# Redesigning a nanobody against a bacterial CSD domain-containing protein

The target is a bacterial CSD domain-containing protein, or possibly one domain of it: MSDRQTGTVKWFDRVKGYGFIVQAQGPELFVHHKSVNGGHAVKQLIAGQPVSYIAAEGKLGKGMQAEHVEAL

The starting nanobody, numbered sequentially along its chain like the target: QVKLEESGGGLVQAGGSLRLSCAASGRTSSIDLMGWFRQTPGKERELVAAIMWPGGFAHYADSVKGRFTISRDNAKSTVYLQMNSLKPEDTAVYYCAAYDDRRNSWYWGPGTQVTVSS

Modelled complex:
């Protein structure tokens, strides 16, 4: 039912709260900490972290971001 | 309220070099990440290189690492992409992009064509 994909965090800057994900297929995706799912805890990713996500249509419909990102 | 203008694209022989420029104007104070993406017909737009500040950390797609260098002019909100050892597969429209953290959105330039002939 879900469009969820898996990939690996290439890098994530903890101060700025964003980074990039290497996909199994396709170009790297931008990820912002606000798109990382979690309870009420601070959401952060680290390099090498396996994740699942939905590749979202970016502004103007160009598919450049990961959303609903979950650490695996 | 941010405008991006690319320049420096064109036709070049394989093995050659080009330097792309992207000037950001407008309300740029919240911009701290800019980069270059490229797209060929029928394919998704793909990240080529990005640079963030302060610190000047640069990130490259594996396909261009070692051949392309991204840099920034801190004084002018301008980023550059030096493209060396160009290959026909680098042929694409290259787009400058800037992430605005306050608006949680990307700004894009209109794109510049790079064509690498053999």
């Amino acid at each position: 039912m879900s469009d969820r994909q898996t990939g690996t965090v290439k890098w994530f800057d903890r101060v700025k709260g964003y980074g990039f994900i290497v996909q199994a297929q396709g170009p790297e995706l931008f990820v912002h900490h606000k798109s990382v799912n979690g309870g009420h805890a601070v959401k952060q990713l680290i390099a090498g972290q396996p994740v699942s996500y939905i590749a979202a249509e970016g502004k103007l419909g160009k598919g450049m971001q990961a959303e609903h990102v979950e650490a695996l | 309220q941010v405008k991006l203008e690319e320049s420096g694209g064109g036709l070049v022989q394989a093995g050659g070099s080009l330097r792309l420029s992207c000037a950001a104007s407008g309300r740029t104070s919240s911009i701290d990440l800019m980069g270059w993406f490229r797209q060929t017909p029928g394919k998704e737009r793909e990240l080529v290189a990005a640079i963030m500040w302060p610190g000047g950390f640069a990130h490259y797609a594996d396909s261009v690492k070692g051949r392309f260098t991204i840099s920034r002019d801190n004084a002018k909100s301008t980023v550059y992409l030096q493209m060396n050892s160009l290959k026909p597969e680098d042929t694409a429209v290259y787009y400058c992009a800037a992430y605005d953290d306050r608006r949680n959105s990307w700004y894009w330039g209109p794109g510049t064509q790079v064509t690498v002939s053999s």

All structures here are computed rather than measured, so read every effect on binding as a prediction.

## D32G+Y99P+D101R

The D32G+Y99P+D101R form of the binder is predicted to grip the target far less tightly. In the starting nanobody, Asp32 in CDR1 forms a salt bridge with target Lys16 and a hydrogen bond with target Tyr18. In CDR3, Tyr99 rests against the target's Phe30 and His32, while Asp101 hydrogen-bonds to that histidine. The variant has no reliable modeled pose, so the damage cannot be traced to one change. The starting sequence remains the working design.

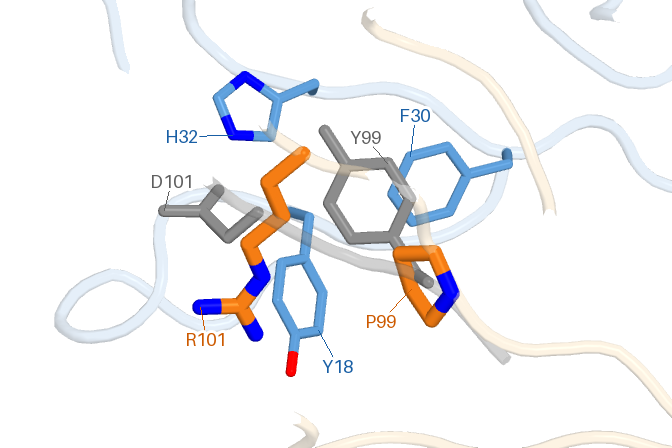
Y99P and D101R are laid onto the earlier pose, with old side chains gray, new ones orange, and target Tyr18, Phe30 and His32 blue. The close-ups each come from a single predicted structure, whose polar contacts are dashed; the description keeps to bonds found in a majority of the models.

## D32S+P54D+S105L

With D32S+P54D+S105L, the binder is expected to bind less readily. Its Ser32 still contacts target Tyr18 but gives up the salt bridge to target Lys16, which now pairs with Asp54 in CDR2. Nearby, binder Met52 and Trp53 lose their hold on that lysine, and Leu105 in CDR3 drops the serine's contact with target Lys59. The new salt bridge apparently cannot cover these losses, and the changes are discarded.

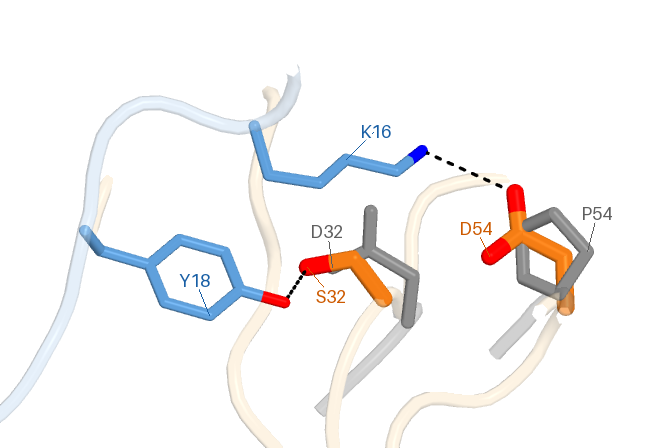
D32S and P54D are shown with target Lys16 and Tyr18.

## P54R+F57K+D101R

Predicted binding with P54R+F57K+D101R worsens sharply, and no trustworthy pose emerges. In CDR2, Pro54 only grazes target Lys16 and Phe57 has no lasting contact, whereas binder Asp101 bonds to target His32. All three replacements are positively charged, which plausibly suits this lysine-rich surface poorly. None is kept.

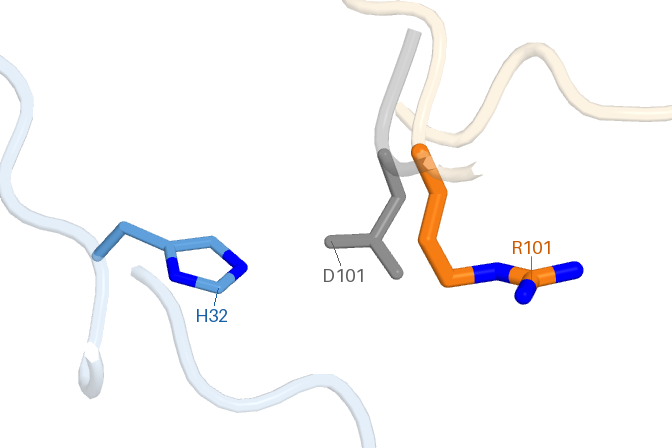
D101R is laid onto the earlier pose beside target His32.

## F57G

In terms of predicted binding, F57G makes the binder superior to the working design. Neither phenylalanine nor glycine at this CDR2 position touches the target consistently. Elsewhere, binder Asp32 loses its salt bridge and switches to a backbone hydrogen bond with target Tyr18, while binder His59 loses its bond to target Glu28. These contacts do not explain the gain, though glycine may let the loop settle more comfortably. F57G joins the working design.

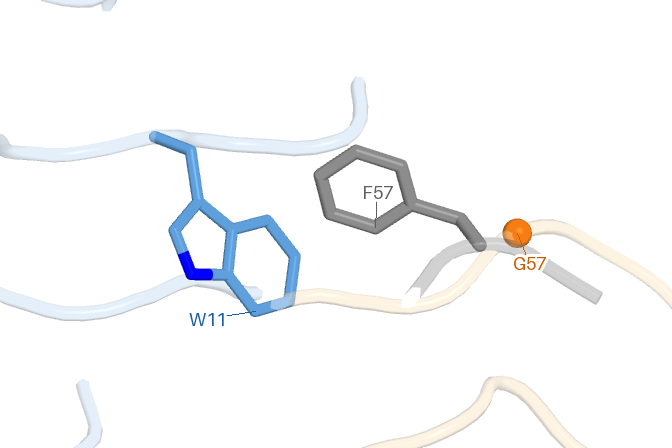
F57G is shown with target Trp11.

## M52S+W53M+Y99H

The M52S+W53M+Y99H form is computed to hold the target much less tightly. In the working design, Met52 in CDR2 lies against the target's Trp11, Asp13, Lys16 and Tyr18, and neighboring Trp53 makes a backbone hydrogen bond to that lysine. Binder Tyr99 covers target Phe30 and His32. Disturbing both patches together may be too much, but the variant cannot be placed with confidence, and it is dropped.

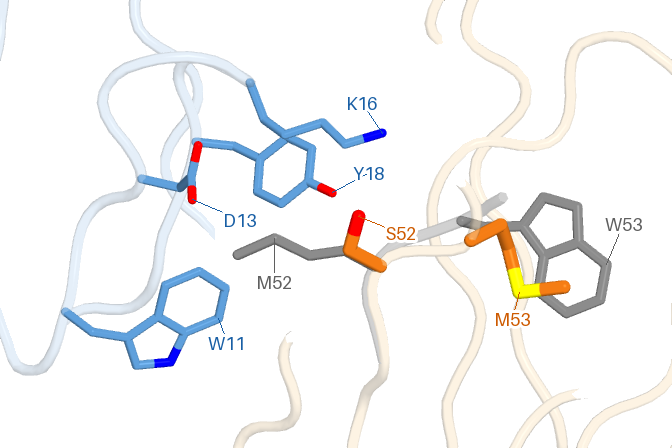
M52S and W53M are overlaid on the earlier pose with target Trp11, Asp13, Lys16 and Tyr18.

## Y99K

Carrying Y99K, the binder is predicted to bind far less readily. This lone change replaces the CDR3 ring that meets target Phe30 and His32 with a flexible, charged chain, and no dependable pose remains. The likely lesson is that lysine is a poor partner for this aromatic patch. Tyr99 stays in the working design.

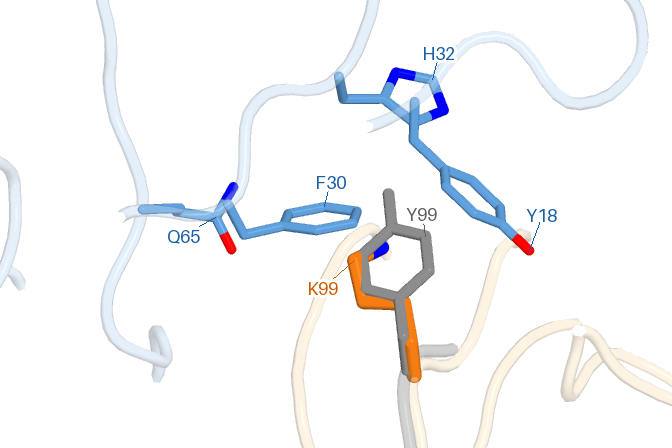
Y99K is placed on the earlier pose among target Tyr18, Phe30, His32 and Gln65.

## L33F

Modeled binding with L33F worsens. Leu33 in CDR1 sits against target Tyr18 and Phe30, and phenylalanine keeps both while also reaching target Phe20. However, binder Met52 loses touch with target Asp13. The contacts give no clear reason for the decline, although the larger ring may fit awkwardly. Touching more residues need not mean a better fit, and the leucine is retained.

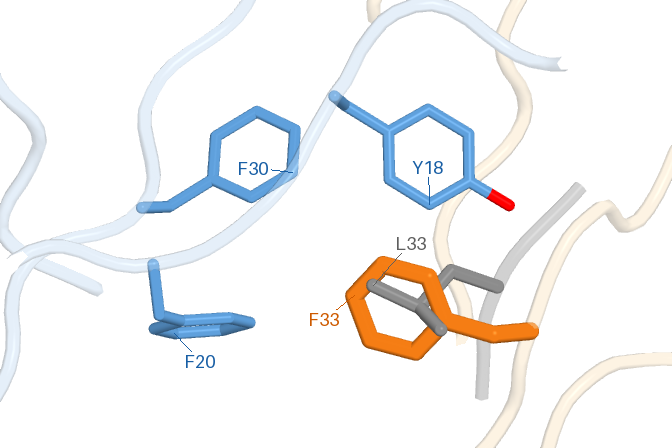
L33F is shown with target Tyr18, Phe20 and Phe30.

## L33P+Y99H+S105D

For binding the target, L33P+Y99H+S105D is predicted to put the binder ahead of the working design. Its Pro33 preserves the packing against target Tyr18 and Phe30. His99 keeps a ring against target Phe30 and His32 and adds a hydrogen bond to target Gln65. Binder position 105, which only brushes Gln65 as serine, rests against target Lys62 as aspartate, a suitable pairing of charges.

Elsewhere, binder His59 gains contact with target Phe20, and binder Tyr60 loses a backbone bond to target Lys10. No single change can claim the credit, and all three are carried forward alongside F57G.

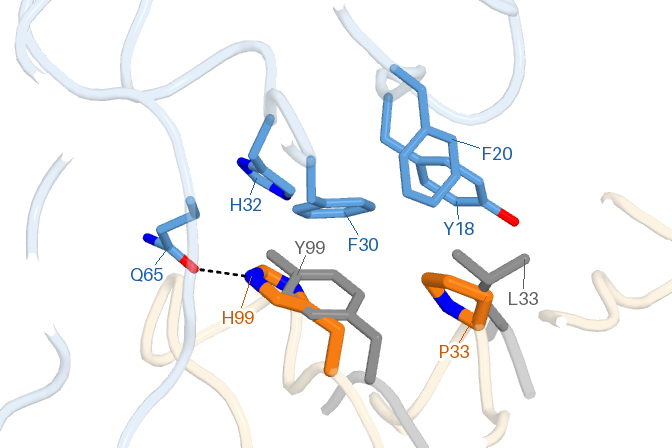
Y99H and L33P are shown with target Tyr18, Phe20, Phe30, His32 and Gln65.

## R102G+R103N+D105Q

The R102G+R103N+D105Q form is expected to have a much weaker grip. The two CDR3 arginines only skim the target's Lys34 and Lys62, respectively. After the changes, binder positions 103 and 105 have no stable contact, and binder His99 loses its bond to target Gln65. Residues with little direct contact may still shape the loop for their neighbors. The working design is unchanged.

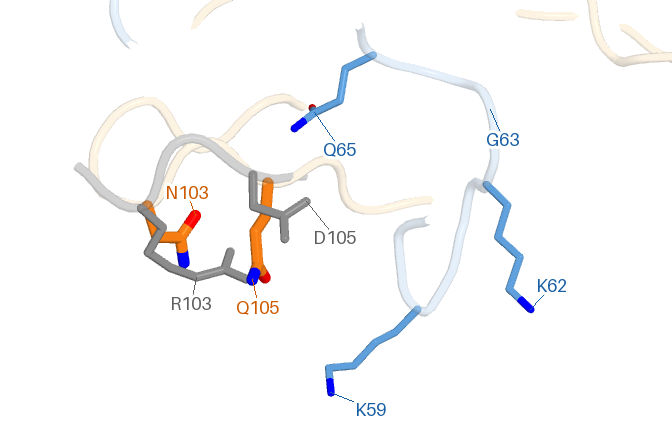
D105Q and R103N are shown with target Lys59, Lys62, Gly63 and Gln65.

## G55D

With G55D, the binder is predicted to bind about as before. Neither glycine nor aspartate at this CDR2 position makes a persistent contact with the target, so the added charge seems tolerated but unused in this setting. The change is not adopted here.

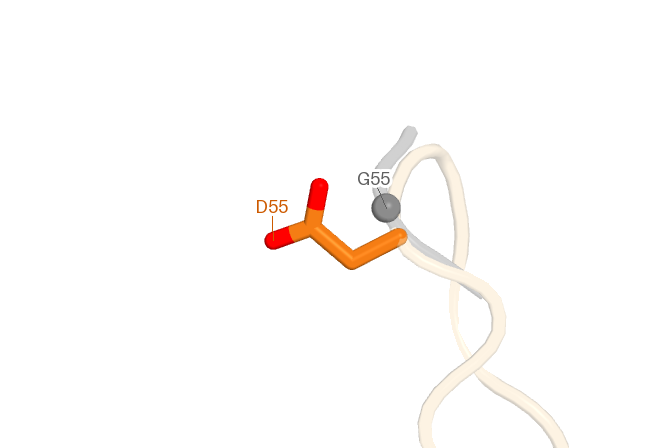
G55D is shown with no target residue close enough to draw.

## P54S+G55D+R102D

Computed binding with P54S+G55D+R102D worsens greatly. Binder positions 54 and 102 still only graze target Lys16 and Lys34, respectively, and Asp55 finds no partner. The visible loss is the backbone hydrogen bond from binder Trp53 to target Lys16. Removing proline may loosen CDR2, and reversing a charge may unsettle CDR3, but the contacts hardly account for so large a drop. The set is rejected.

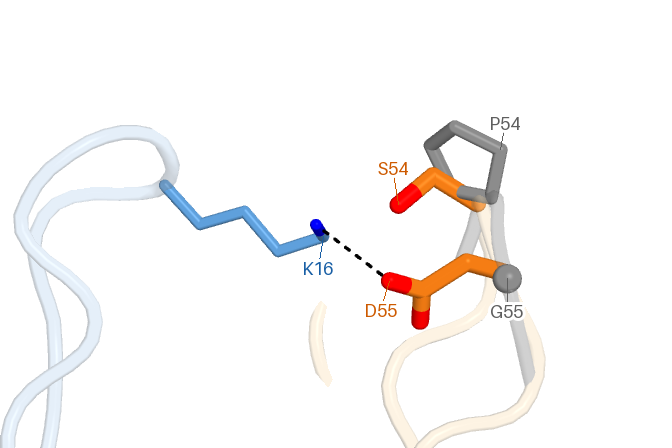
P54S and G55D are shown with target Lys16.

## P54S

In terms of modeled binding, P54S alone leaves the binder inferior to the working design. Where proline has only a glancing contact, serine hydrogen-bonds to target Lys16 through both backbone and side chain. Yet binder Trp53 again loses its own bond to that lysine. Proline's rigidity may be worth more than the new polar contacts, and Pro54 stays.

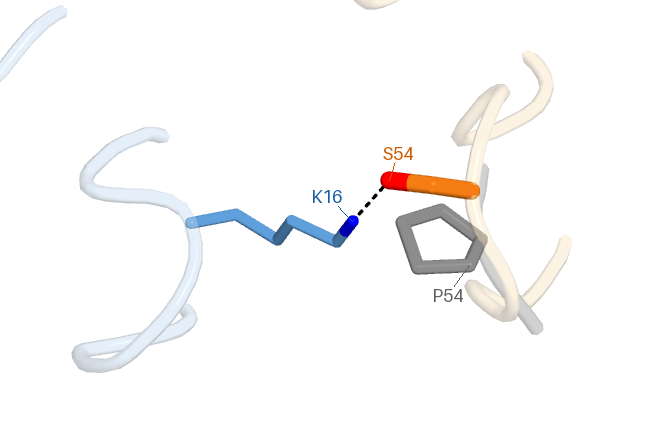
P54S is shown beside target Lys16.

## S29D+M52S+R102D

The S29D+M52S+R102D form is predicted to grip less tightly. Binder Ser52 stays against target Lys16 and hydrogen-bonds to target Tyr18, but lacks methionine's packing against that tyrosine and target Trp11. Binder Ala50 picks up a contact with target Phe20. Position 29 in CDR1 has no regular partner before or after, and position 102 remains at the edge of target Lys34. Either the lost packing or the charge reversal could be responsible, and this design is set aside.

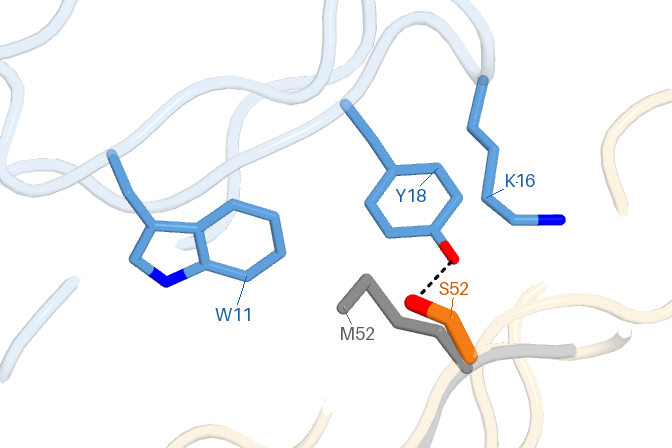
M52S is shown with target Trp11, Lys16 and Tyr18.

## D101N+R102G+W106F

Given D101N+R102G+W106F, the binder is expected to bind much less readily. All three new CDR3 residues find partners: Asn101 still bonds to target His32 and also reaches target Lys16 and Tyr18, Gly102 takes over the backbone bond to target Lys34, and Phe106 keeps tryptophan's contact with target Phe30 while adding Gln65.

Their neighbors lose out, however. Binder His99 parts from target His32 and Gln65, and binder Asn104 no longer lies against target Lys34. The loop appears to rearrange unfavorably, and the changes are dropped.

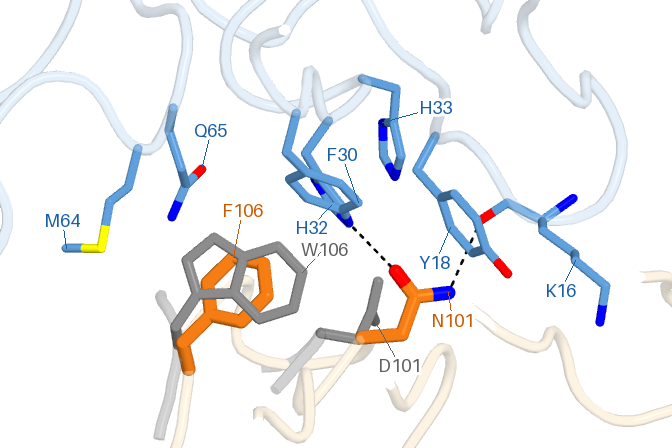
D101N and W106F are shown with target Lys16, Tyr18, Phe30, His32, His33, Met64 and Gln65.

## D32V+R102D+R103W

Predicted binding with D32V+R102D+R103W falls steeply. Binder Asp32 both touches and hydrogen-bonds to target Tyr18, whereas nonpolar valine does neither. Binder Asp102 remains marginal, and Trp103 trades a faint contact with target Lys62 for packing and a backbone bond at target Lys59. Framework Arg45 engages Lys62, but binder Trp53 and Asn104 lose contacts with target Lys16 and Lys34. The gains seemingly fail to offset the losses, so nothing is kept.

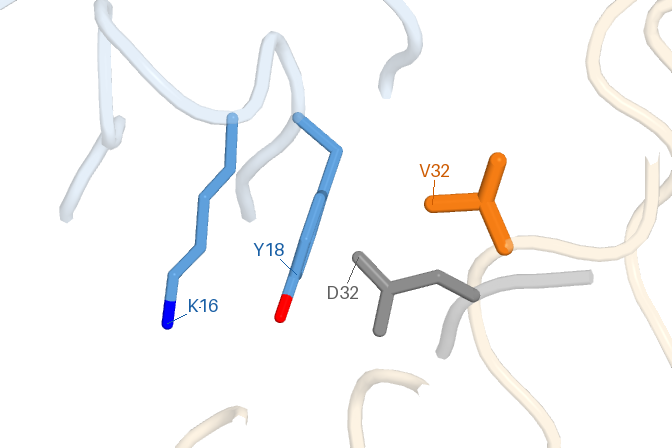
D32V is shown with target Lys16 and Tyr18.

## S29D+M52S+G55D

For predicted binding, S29D+M52S+G55D makes the binder superior to the working design. Its Asp55 now forms a salt bridge with target Lys16. Binder Ser52 touches that lysine too, while giving up methionine's packing on target Trp11 and Tyr18. Binder Trp53 loses its backbone bond, and Asp29 has no steady partner.

G55D alone is about neutral, and the other two changes fare worse when combined with R102D, so context seems to matter. Perhaps the smaller residue at 52 lets the aspartate and lysine meet. All three changes enter the working design.

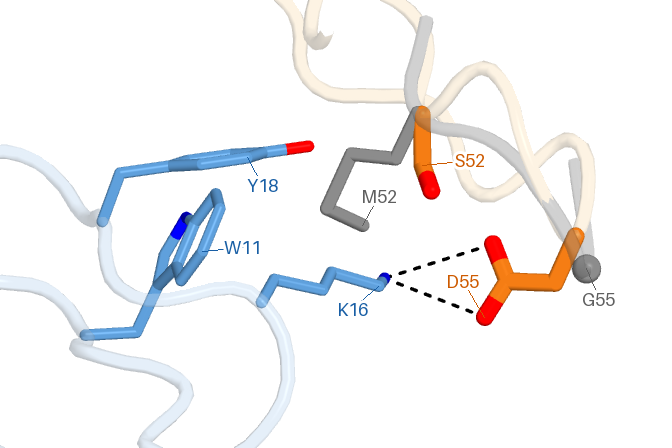
M52S and G55D are shown with target Trp11, Lys16 and Tyr18.

## D32E+D101V+D105E

The D32E+D101V+D105E form is computed to grip far less tightly. In the working design, Asp32 bonds to target Tyr18, Asp101 bonds to target His32 and Lys34, and Asp105 now only brushes target Gln65. Valine cannot make a side-chain hydrogen bond, and the longer glutamates may misplace their charges. Without a credible pose these remain guesses, and the aspartates are retained.

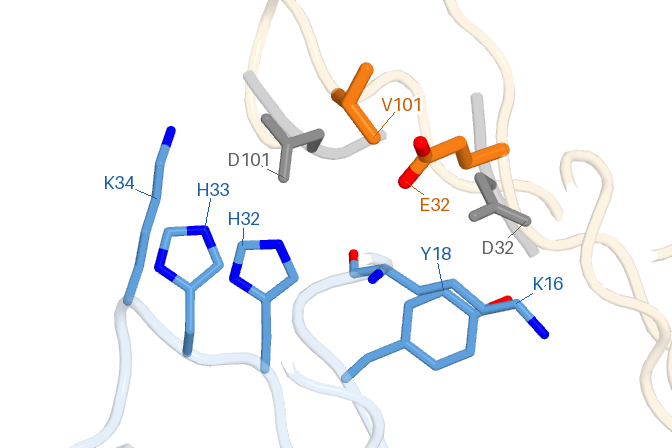
D101V and D32E are laid onto the earlier pose with target Lys16, Tyr18, His32, His33 and Lys34.

## S29D+L33P+M52S+G55D+F57G+Y99H+S105D

The best design overall combines these seven changes and is predicted to bind far better than the starting nanobody, with a confidently modeled interface.

Its sequence is: QVKLEESGGGLVQAGGSLRLSCAASGRTDSIDPMGWFRQTPGKERELVAAISWPDGGAHYADSVKGRFTISRDNAKSTVYLQMNSLKPEDTAVYYCAAHDDRRNDWYWGPGTQVTVSS

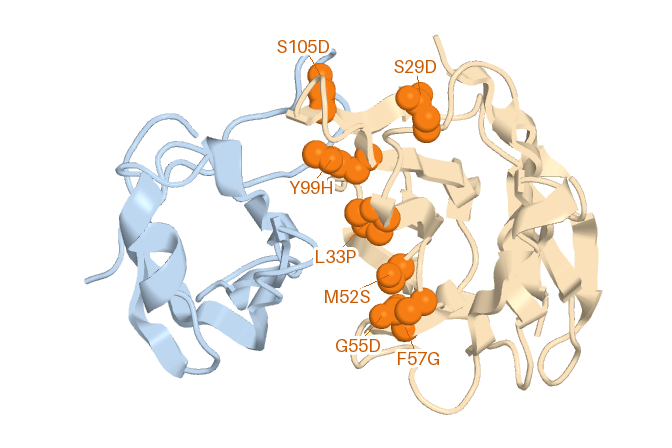
The whole final complex shows the target in pale blue and the binder in pale orange, with side chains that differ from the start as orange spheres.

## What this target wants from a binder

The predictions favor covering the target's aromatic strands with well-fitted side chains. Binder Pro33 meets target Tyr18 and Phe30, where a bulkier phenylalanine does worse than leucine. Binder Leu47 and His59 cover target Phe20, with the histidine also reaching Trp11. Binder position 99 appears to need a ring against target Phe30 and His32, and histidine there joins binder Asn104 and Trp106 in hydrogen-bonding to target Gln65.

Around that core, the models favor short acidic side chains. Binder Asp32 and Asp101 bond to target Tyr18 and His32, while binder Asp55 and Asp62 pair with target Lys16 and Lys10. In CDR2, the preferred company for Asp55 is a small Ser52, a rigid Pro54 and a flexible Gly57.

The predictions argue against lysine at binder position 99 and, less directly, against adding positive charge elsewhere on this face. Every design that replaces binder Asp32, Asp101 or Arg102 also fares worse, although none of those changes is tested alone. Be wary, too, of new contacts that cost His99 its hold on the target.